# Tuning a nanobody against a Mur ligase domain

The target is a Mur ligase C-terminal domain-containing protein from Acinetobacter sp. 38-8: MRKFLKYNKQYTDVVAVFSMLADKDISSVTDLLKTTVKDWFIASLNVPRAAPLHQLHDALQGQQVYEYGNIQQAFEDVLKQSNNNQLILVCGSFHTLEAVWEYLEQCQ

The starting nanobody, numbered sequentially along its chain: QVQLVESGGGLVQAGGSLRLSCAASGFYINFQLLHWYRQAPGKEREWVAAIKWNANLAHYADSVKGRFTISRDNAKNTVYLQMNSLKPEDTAVYYCNVLSLIHWLSLGFYWGQGTQVTVSS

The two are predicted to dock like this:
Amino acid sequence: MRKFLKYNKQYTDVVAVFSMLADKDISSVTDLLKTTVKDWFIASLNVPRAAPLHQLHDALQGQQVYEYGNIQQAFEDVLKQSNNNQLILVCGSFHTLEAVWEYLEQCQ
Amino acid sequence: QVQLVESGGGLVQAGGSLRLSCAASGFYINFQLLHWYRQAPGKEREWVAAIKWNANLAHYADSVKGRFTISRDNAKNTVYLQMNSLKPEDTAVYYCNVLSLIHWLSLGFYWGQGTQVTVSS
Repeated sequence: MRKFLKYNKQYTDVVAVFSMLADKDISSVTDLLKTTVKDWFIASLNVPRAAPLHQLHDALQGQQVYEYGNIQQAFEDVLKQSNNNQLILVCGSFHTLEAVWEYLEQCQ
Repeated sequence: QVQLVESGGGLVQAGGSLRLSCAASGFYINFQLLHWYRQAPGKEREWVAAIKWNANLAHYADSVKGRFTISRDNAKNTVYLQMNSLKPEDTAVYYCNVLSLIHWLSLGFYWGQGTQVTVSS
């Protein structure tokens, strides 16, 4: 993943739509991506074991973070305001990817 | 080096046709979905059409259905937008966007730089 992002010279920065479950090692994931991701767009997943926003935010101290009510709102906002030099990364759990897939299916 | 390069835009009279291309070069990634979006001056970017990379499943916004056709050439890593019966309202910058699975828990959305389409009355 990091090597692939380094090879994308057309894109000057990476923005992430991100969430995880509470019982996962969130810091290990965020530490891997912190030097690559410029802006983080986060929400708590709408599932019982979701990490709350404060847990996600704690793992992202020192990063530029924007908080949303759900992942679909975060992704919609990123699509709306992203520029063509930014790579949008959706990551953190299959629930996060699923929310974005559901959004895309509704709009197509 | 990874690039998305749109081409085929230009000035055309109403009722005319244009074919847009979006070529991906240097990509060895798992494409899932390819899109065209457009943005007219003073308006928000809007979705136009989508096609799945590995299936002949195409979808269109109501405003272009029946006039525009999205297609792909997998051997050339290229997606096309054939635009017929163009109207002044189709005037916009057209952007290619590709969705790729880049890791087991990661999706990437990649934009091209855009190509201008201007439809005169």

All structures here are computed models, and the binding outcomes are predictions drawn from them, not measurements.

## 1. Q32E + L101S

Briefly, what does Q32E + L101S do to the starting design's predicted binding?

Result: It improves it. In CDR1, Glu32 lies against target Trp101 just as Gln32 did, while binder position 101, in CDR3, makes no lasting contact as either leucine or serine. Framework residues Arg45 and Gly112 gain hydrogen bonds to target Asn84, but the mutated residues' own contacts do not explain the improvement. Both mutations carry forward.

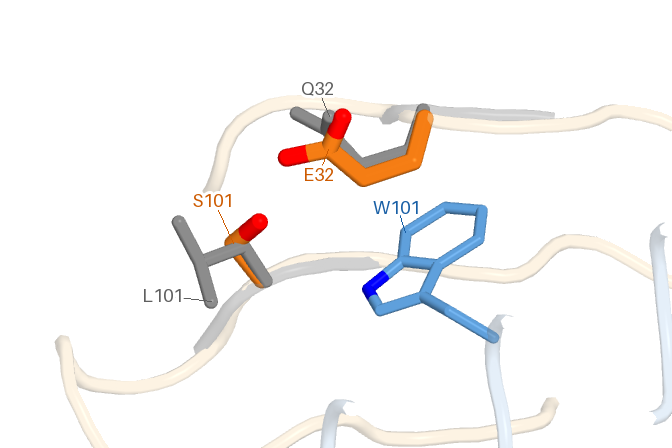
Q32E + L101S with target Trp101, showing old side chains in gray, new ones in orange and target residues in blue. These views use one predicted model apiece and draw its polar contacts as dashes; the text follows the consensus of the predictions, so the two can differ.

## 2. I102M + S106W

Is binding predicted to beat the best design so far with I102M + S106W?

Result: No, it is far worse. In CDR3, residue 102 trades target Phe4 for Met1. Ser106 rested on target Cys91, and tryptophan also reaches Met1, Leu32, Leu33 and Leu89. Meanwhile, binder His35 and Tyr37 lose their hydrogen bonds to target Gln108. The bulky ring may gain its contacts by shifting the binder. Neither mutation is kept.

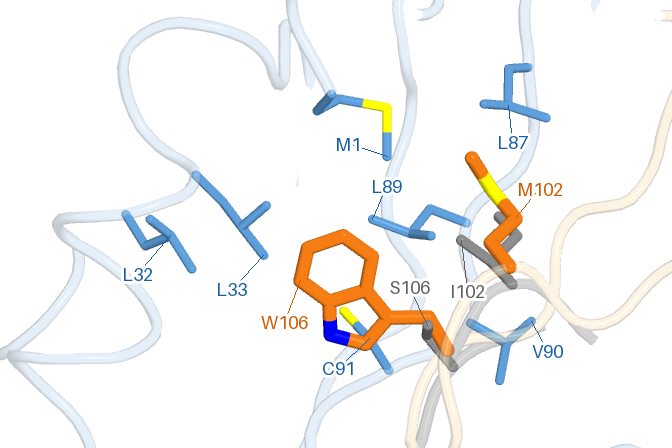
I102M + S106W with target Met1, Leu32, Leu33, Leu89 and Cys91.

## 3. L33I + S106G

Is predicted binding preserved in the L33I + S106G variant?

Result: No, it is greatly reduced. CDR1 residue 33 still meets target Trp101, but Gly106 gives up the Cys91 contact and only grazes target Val90 and Leu97. Hydrogen bonds to target Gln108 and Ser82 disappear. Glycine may loosen CDR3, or the branched isoleucine may fit poorly. Both are dropped.

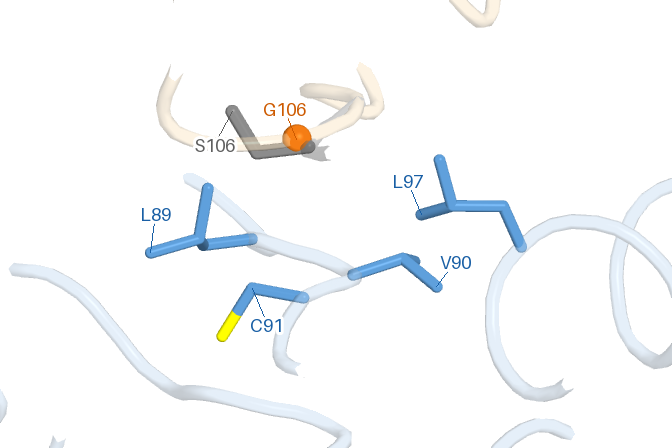
S106G with target Leu89, Val90, Cys91 and Leu97.

## 4. W104P + G108I

Does W104P + G108I sacrifice predicted binding strength?

Result: No, strength improves. In CDR3, Gly108 only brushed target Leu87 and Ile88, whereas isoleucine nestles against Met1 and Leu87. Trp104 had no stable target contact, and proline just skims target Leu97. Isoleucine plausibly covers a hydrophobic patch while proline stiffens the loop, though their contributions cannot be separated. Both join the best design so far.

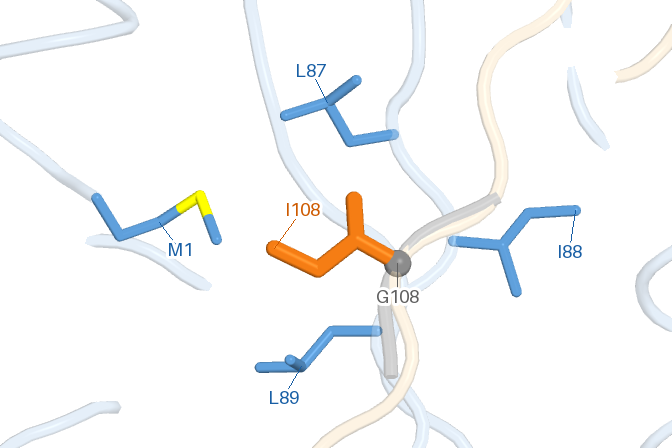
G108I with target Met1, Leu87, Ile88 and Leu89.

## 5. H59L + F109Y

Might the H59L + F109Y variant be expected to bind more poorly?

Result: Yes, much poorer binding is expected. CDR2 residue 59 touches target Gln108 either way. In CDR3, Phe109 sat among target Phe75, Ile88, Val90, Val100 and Leu104. Tyrosine keeps the backbone hydrogen bond to Ile88 but exchanges both valines for Leu79, and neighboring binder Leu107 loses those valines too. A hydroxyl probably suits this oily pocket badly. The pair is discarded.

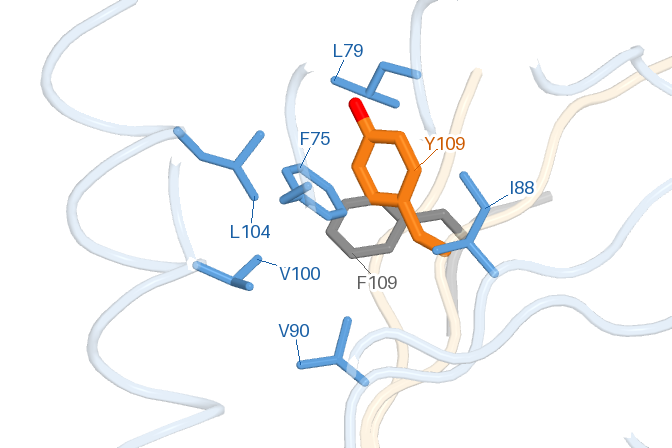
F109Y with target Phe75, Leu79, Ile88, Val90, Val100 and Leu104.

## 6. L107P + F109V

In what direction, if any, would L107P + F109V move predicted binding?

Result: Sharply downward. The variant cannot be placed reliably on the target. In CDR3, Leu107 had a backbone hydrogen bond with target Val90 and leaned on Val90, Leu97, Val100 and Trp101. Proline lacks the amide hydrogen used in strand pairing, and valine may be too small for the pocket that held Phe109. Neither is retained.

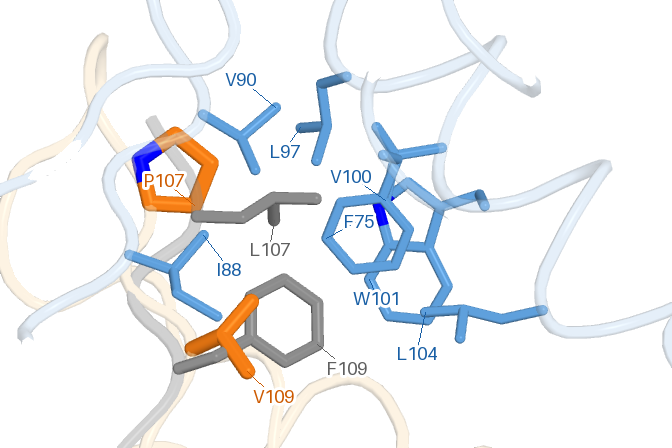
L107P + F109V with target Phe75, Ile88, Val90, Leu97, Val100 and Trp101.

## 7. P104L + Y110R

Briefly, how does P104L + Y110R affect predicted binding?

Result: It impairs it severely. Leucine at 104 skims target Leu97 as proline did. At the end of CDR3, Tyr110 lay against target Tyr11 and Leu87, and arginine holds only Leu87. Framework contacts with target Gln10 and Asn84 are also lost. The missing aromatic ring, a floppier loop or both could be responsible. Pro104 and Tyr110 stay.

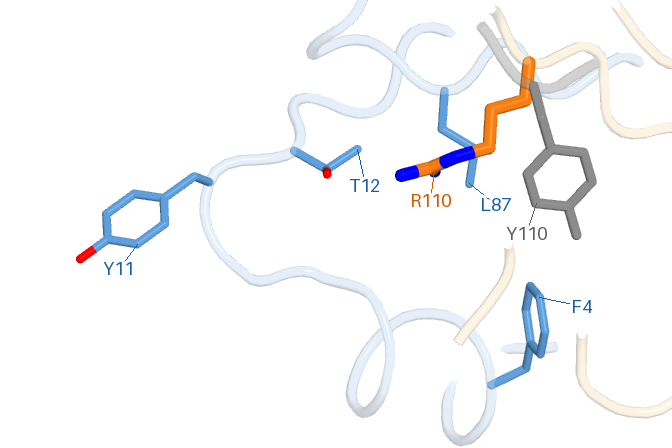
Y110R with target Phe4, Tyr11, Thr12 and Leu87.

## 8. L99F + Y110N

Does the binder bind better in the model with L99F + Y110N?

Result: No, far worse. No dependable bound arrangement emerges. CDR3 residue Leu99 had rested on target Trp101, where phenylalanine may be too bulky. Small, polar asparagine is also unlikely to cover target Tyr11 and Leu87 as tyrosine did. Both mutations are set aside.

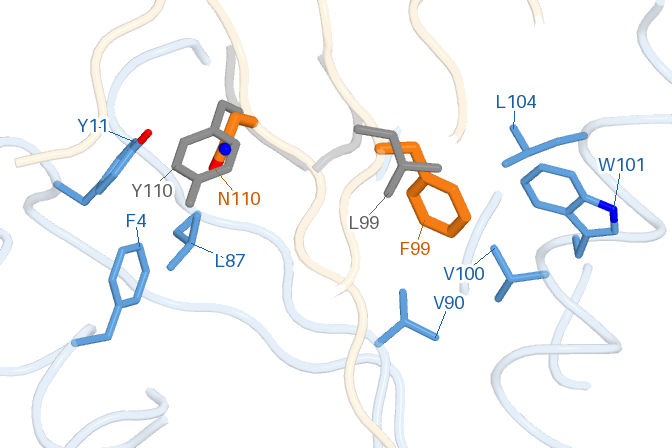
L99F + Y110N with target Tyr11, Leu87 and Trp101.

## 9. A50N + S106T

Is predicted binding preserved with A50N + S106T?

Result: Yes, essentially preserved. CDR2 residue 50 stays at the fringe of target Gln108. Ser106, which by now only brushes the target's Leu89 to Cys91 strand and Leu97, becomes a threonine that presses on Leu89. The extra methyl group seems to fit without adding much, so the best design so far is unchanged.

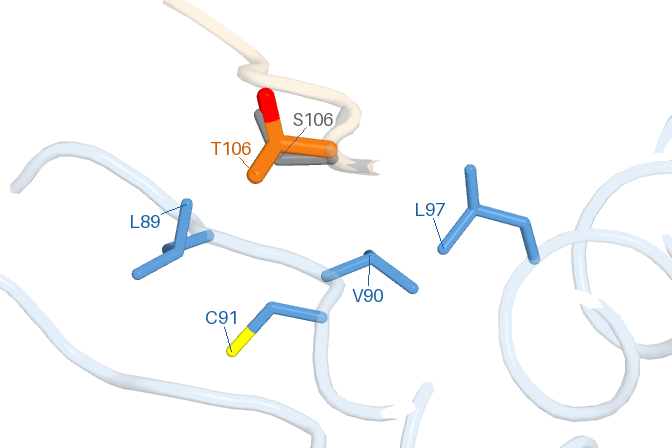
S106T with target Leu89, Val90, Cys91 and Leu97.

## 10. L33Q + I108T

Does L33Q + I108T cost binding strength in the prediction?

Result: Yes, a great deal. Binder residue 33 swaps its nonpolar contact with target Leu104 for a hydrogen bond to target Gln108. Binder Thr108 keeps target Leu87 but loses Met1. Both mutations make a hydrophobic side chain polar, and the new hydrogen bond apparently cannot compensate. Neither carries forward.

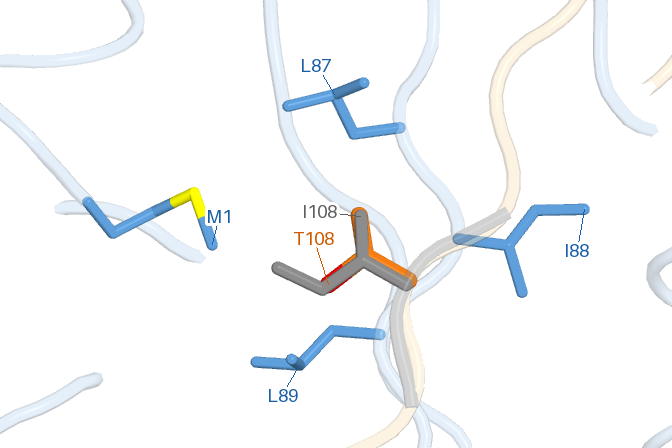
I108T with target Met1, Leu87, Ile88 and Leu89.

## 11. L33T + P104I

Should we expect the L33T + P104I variant to bind more poorly?

Result: Yes, far more poorly. Thr33 loses target Leu104 and finds no regular partner, while binder Ile104 grazes target Leu97 much as proline did. The binder's Leu4 also loses its backbone hydrogen bond to target Gln10. Less hydrophobic bulk at 33 or less rigidity at 104 may be the cause. Both are left behind.

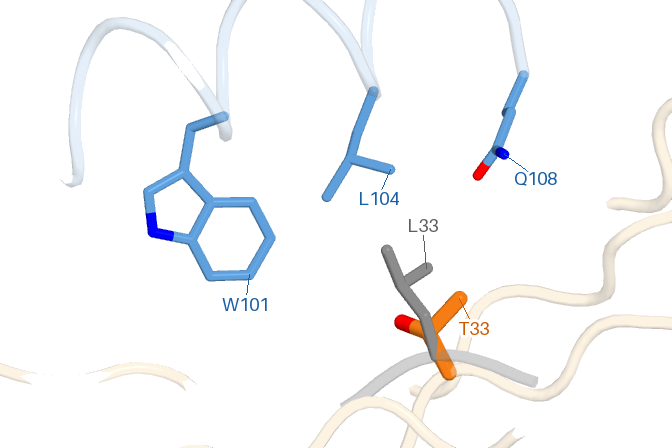
L33T with target Trp101, Leu104 and Gln108.

## 12. L33D + S106N

Which way, if any, would L33D + S106N shift predicted binding?

Result: Steeply downward. The model finds no convincing placement. Aspartate puts a charge where leucine met target Leu104, and asparagine brings a polar amide to the largely nonpolar surface around target Leu89. Either could be costly, and neither is kept. Every replacement of binder Leu33 so far has fared badly, though always alongside another mutation.

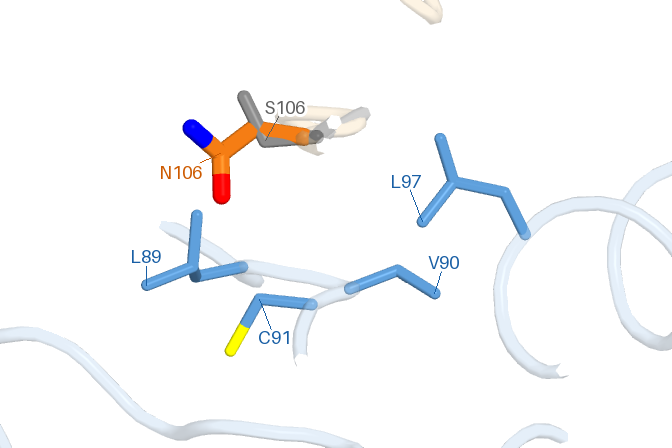
S106N with target Leu89, Val90, Cys91 and Leu97.

## 13. S101L + L105S

Briefly, what is the predicted effect of S101L + L105S on binding?

Result: It improves it. In CDR3, Leu105 only skirted target Val90 to Gly92 and Leu97, whereas serine settles against Ser93. The restored Leu101 lightly touches target Leu97, and framework Glu44 gains contact with target Lys80. A small polar residue may suit the target loop at Ser93, but some hydrophobic contacts of binder Leu33 and Leu107 vanish, so the explanation is incomplete. Both mutations enter the best design so far.

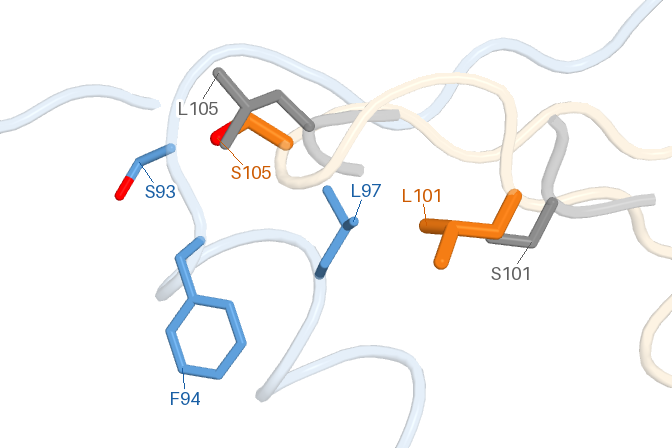
S101L + L105S with target Ser93, Phe94 and Leu97.

## 14. L101G + Y110R

Is the binder predicted to bind better with L101G + Y110R?

Result: No, much worse. Gly101 loses the faint contact with target Leu97. Arg110 retains target Tyr11 and Leu87 this time and adds a hydrogen bond to Asn8, but the contacts with target Ser93 and Lys80 go. Arginine may be a poor substitute for the flat ring even when it reaches the same partners, and glycine may slacken the loop. Both are dropped.

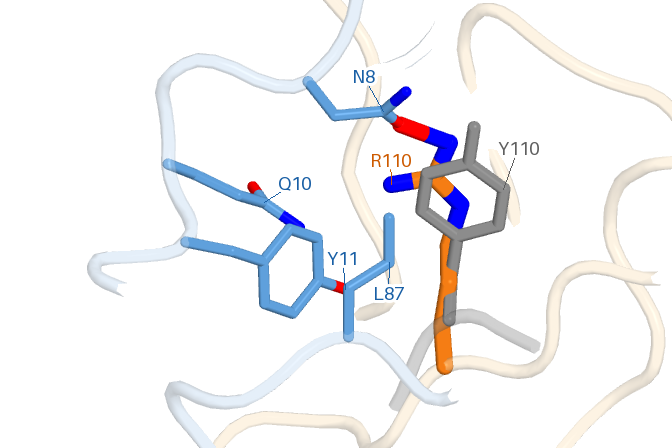
Y110R with target Asn8, Gln10, Tyr11 and Leu87.

## 15. S106M + F109I

Does the S106M + F109I variant preserve predicted binding?

Result: Yes, it is about the same. Ile109 keeps target Phe75, Ile88 and the backbone hydrogen bond, but loses Val90, Val100 and Leu104. Met106 sits on target Leu89 and Cys91, which serine only brushed, and binder Leu107 regains Val90. These gains may offset a less completely filled pocket. Neither mutation is adopted.

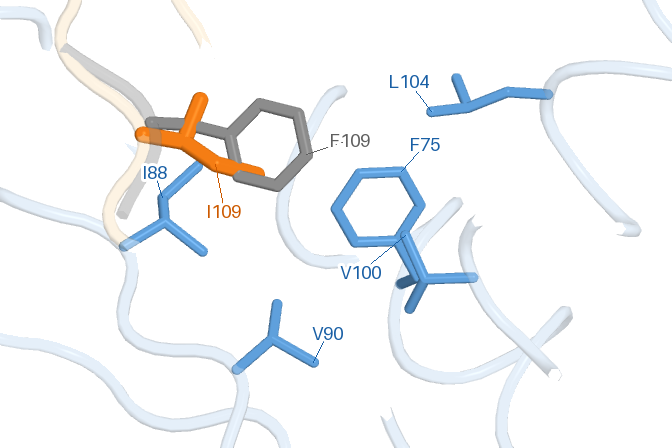
F109I with target Phe75, Ile88, Val90, Val100 and Leu104.

## 16. S106I + F109I

Does S106I + F109I sacrifice predicted binding strength?

Result: No, strength is preserved. Ile109 makes the same reduced set of contacts, while Ile106 touches the target as lightly as serine did. Methionine's closer fit therefore seems unnecessary, and the pocket appears to accept isoleucine. Binder Leu107 again picks up target Val90, and Ser105 again bonds to the backbone of target Phe94. The best design so far stands.

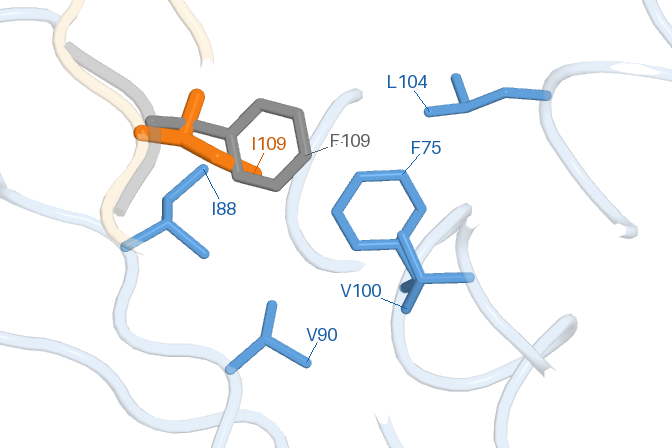
F109I with target Phe75, Ile88, Val90, Val100 and Leu104.

## What this target wants from a binder

The best design overall is variant 13, which carries Q32E + W104P + L105S + G108I and is predicted to bind far better than the start, with a confidently modeled interface.

Its sequence is: QVQLVESGGGLVQAGGSLRLSCAASGFYINFELLHWYRQAPGKEREWVAAIKWNANLAHYADSVKGRFTISRDNAKNTVYLQMNSLKPEDTAVYYCNVLSLIHPSSLIFYWGQGTQVTVSS

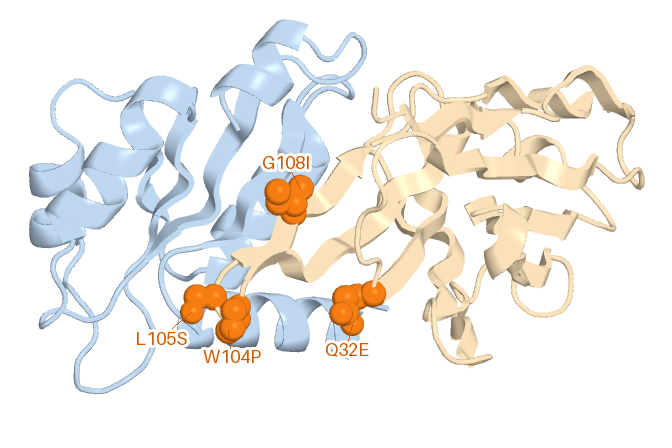
The final complex, with the target in pale blue, the binder in pale orange and side chains that differ from the start as orange spheres.

The predictions favor a CDR3 that pairs with the target's strand, with backbone hydrogen bonds from binder residue 107 to Val90 and from 109 to Ile88. This stretch needs hydrophobic side chains: Leu107 against target Leu97 and Trp101, Ile108 against Leu87, phenylalanine or isoleucine at 109 in the Phe75 pocket, and aromatic Tyr110 against Tyr11 and Leu87.

Around this core, the models favor keeping binder Leu33 and Leu99, along with Pro104 and a small Ser105. Position 106 accepts serine, threonine, methionine or isoleucine. Polar contacts complete the interface: binder His35 and Tyr37 bond to target Gln108, Glu44 forms a salt bridge with Lys80, and Arg45 and residues 111 to 113 hold target Gln10, Tyr11, Ser82 and Asn84.

The predictions argue against proline at binder position 107, tyrosine or valine at 109, arginine or asparagine at 110, polar residues at 33 or 108, and glycine, tryptophan or asparagine at 106. Because every mutation came in a pair, these preferences are inferences, firmest where a pattern recurs, as at 33 and 110.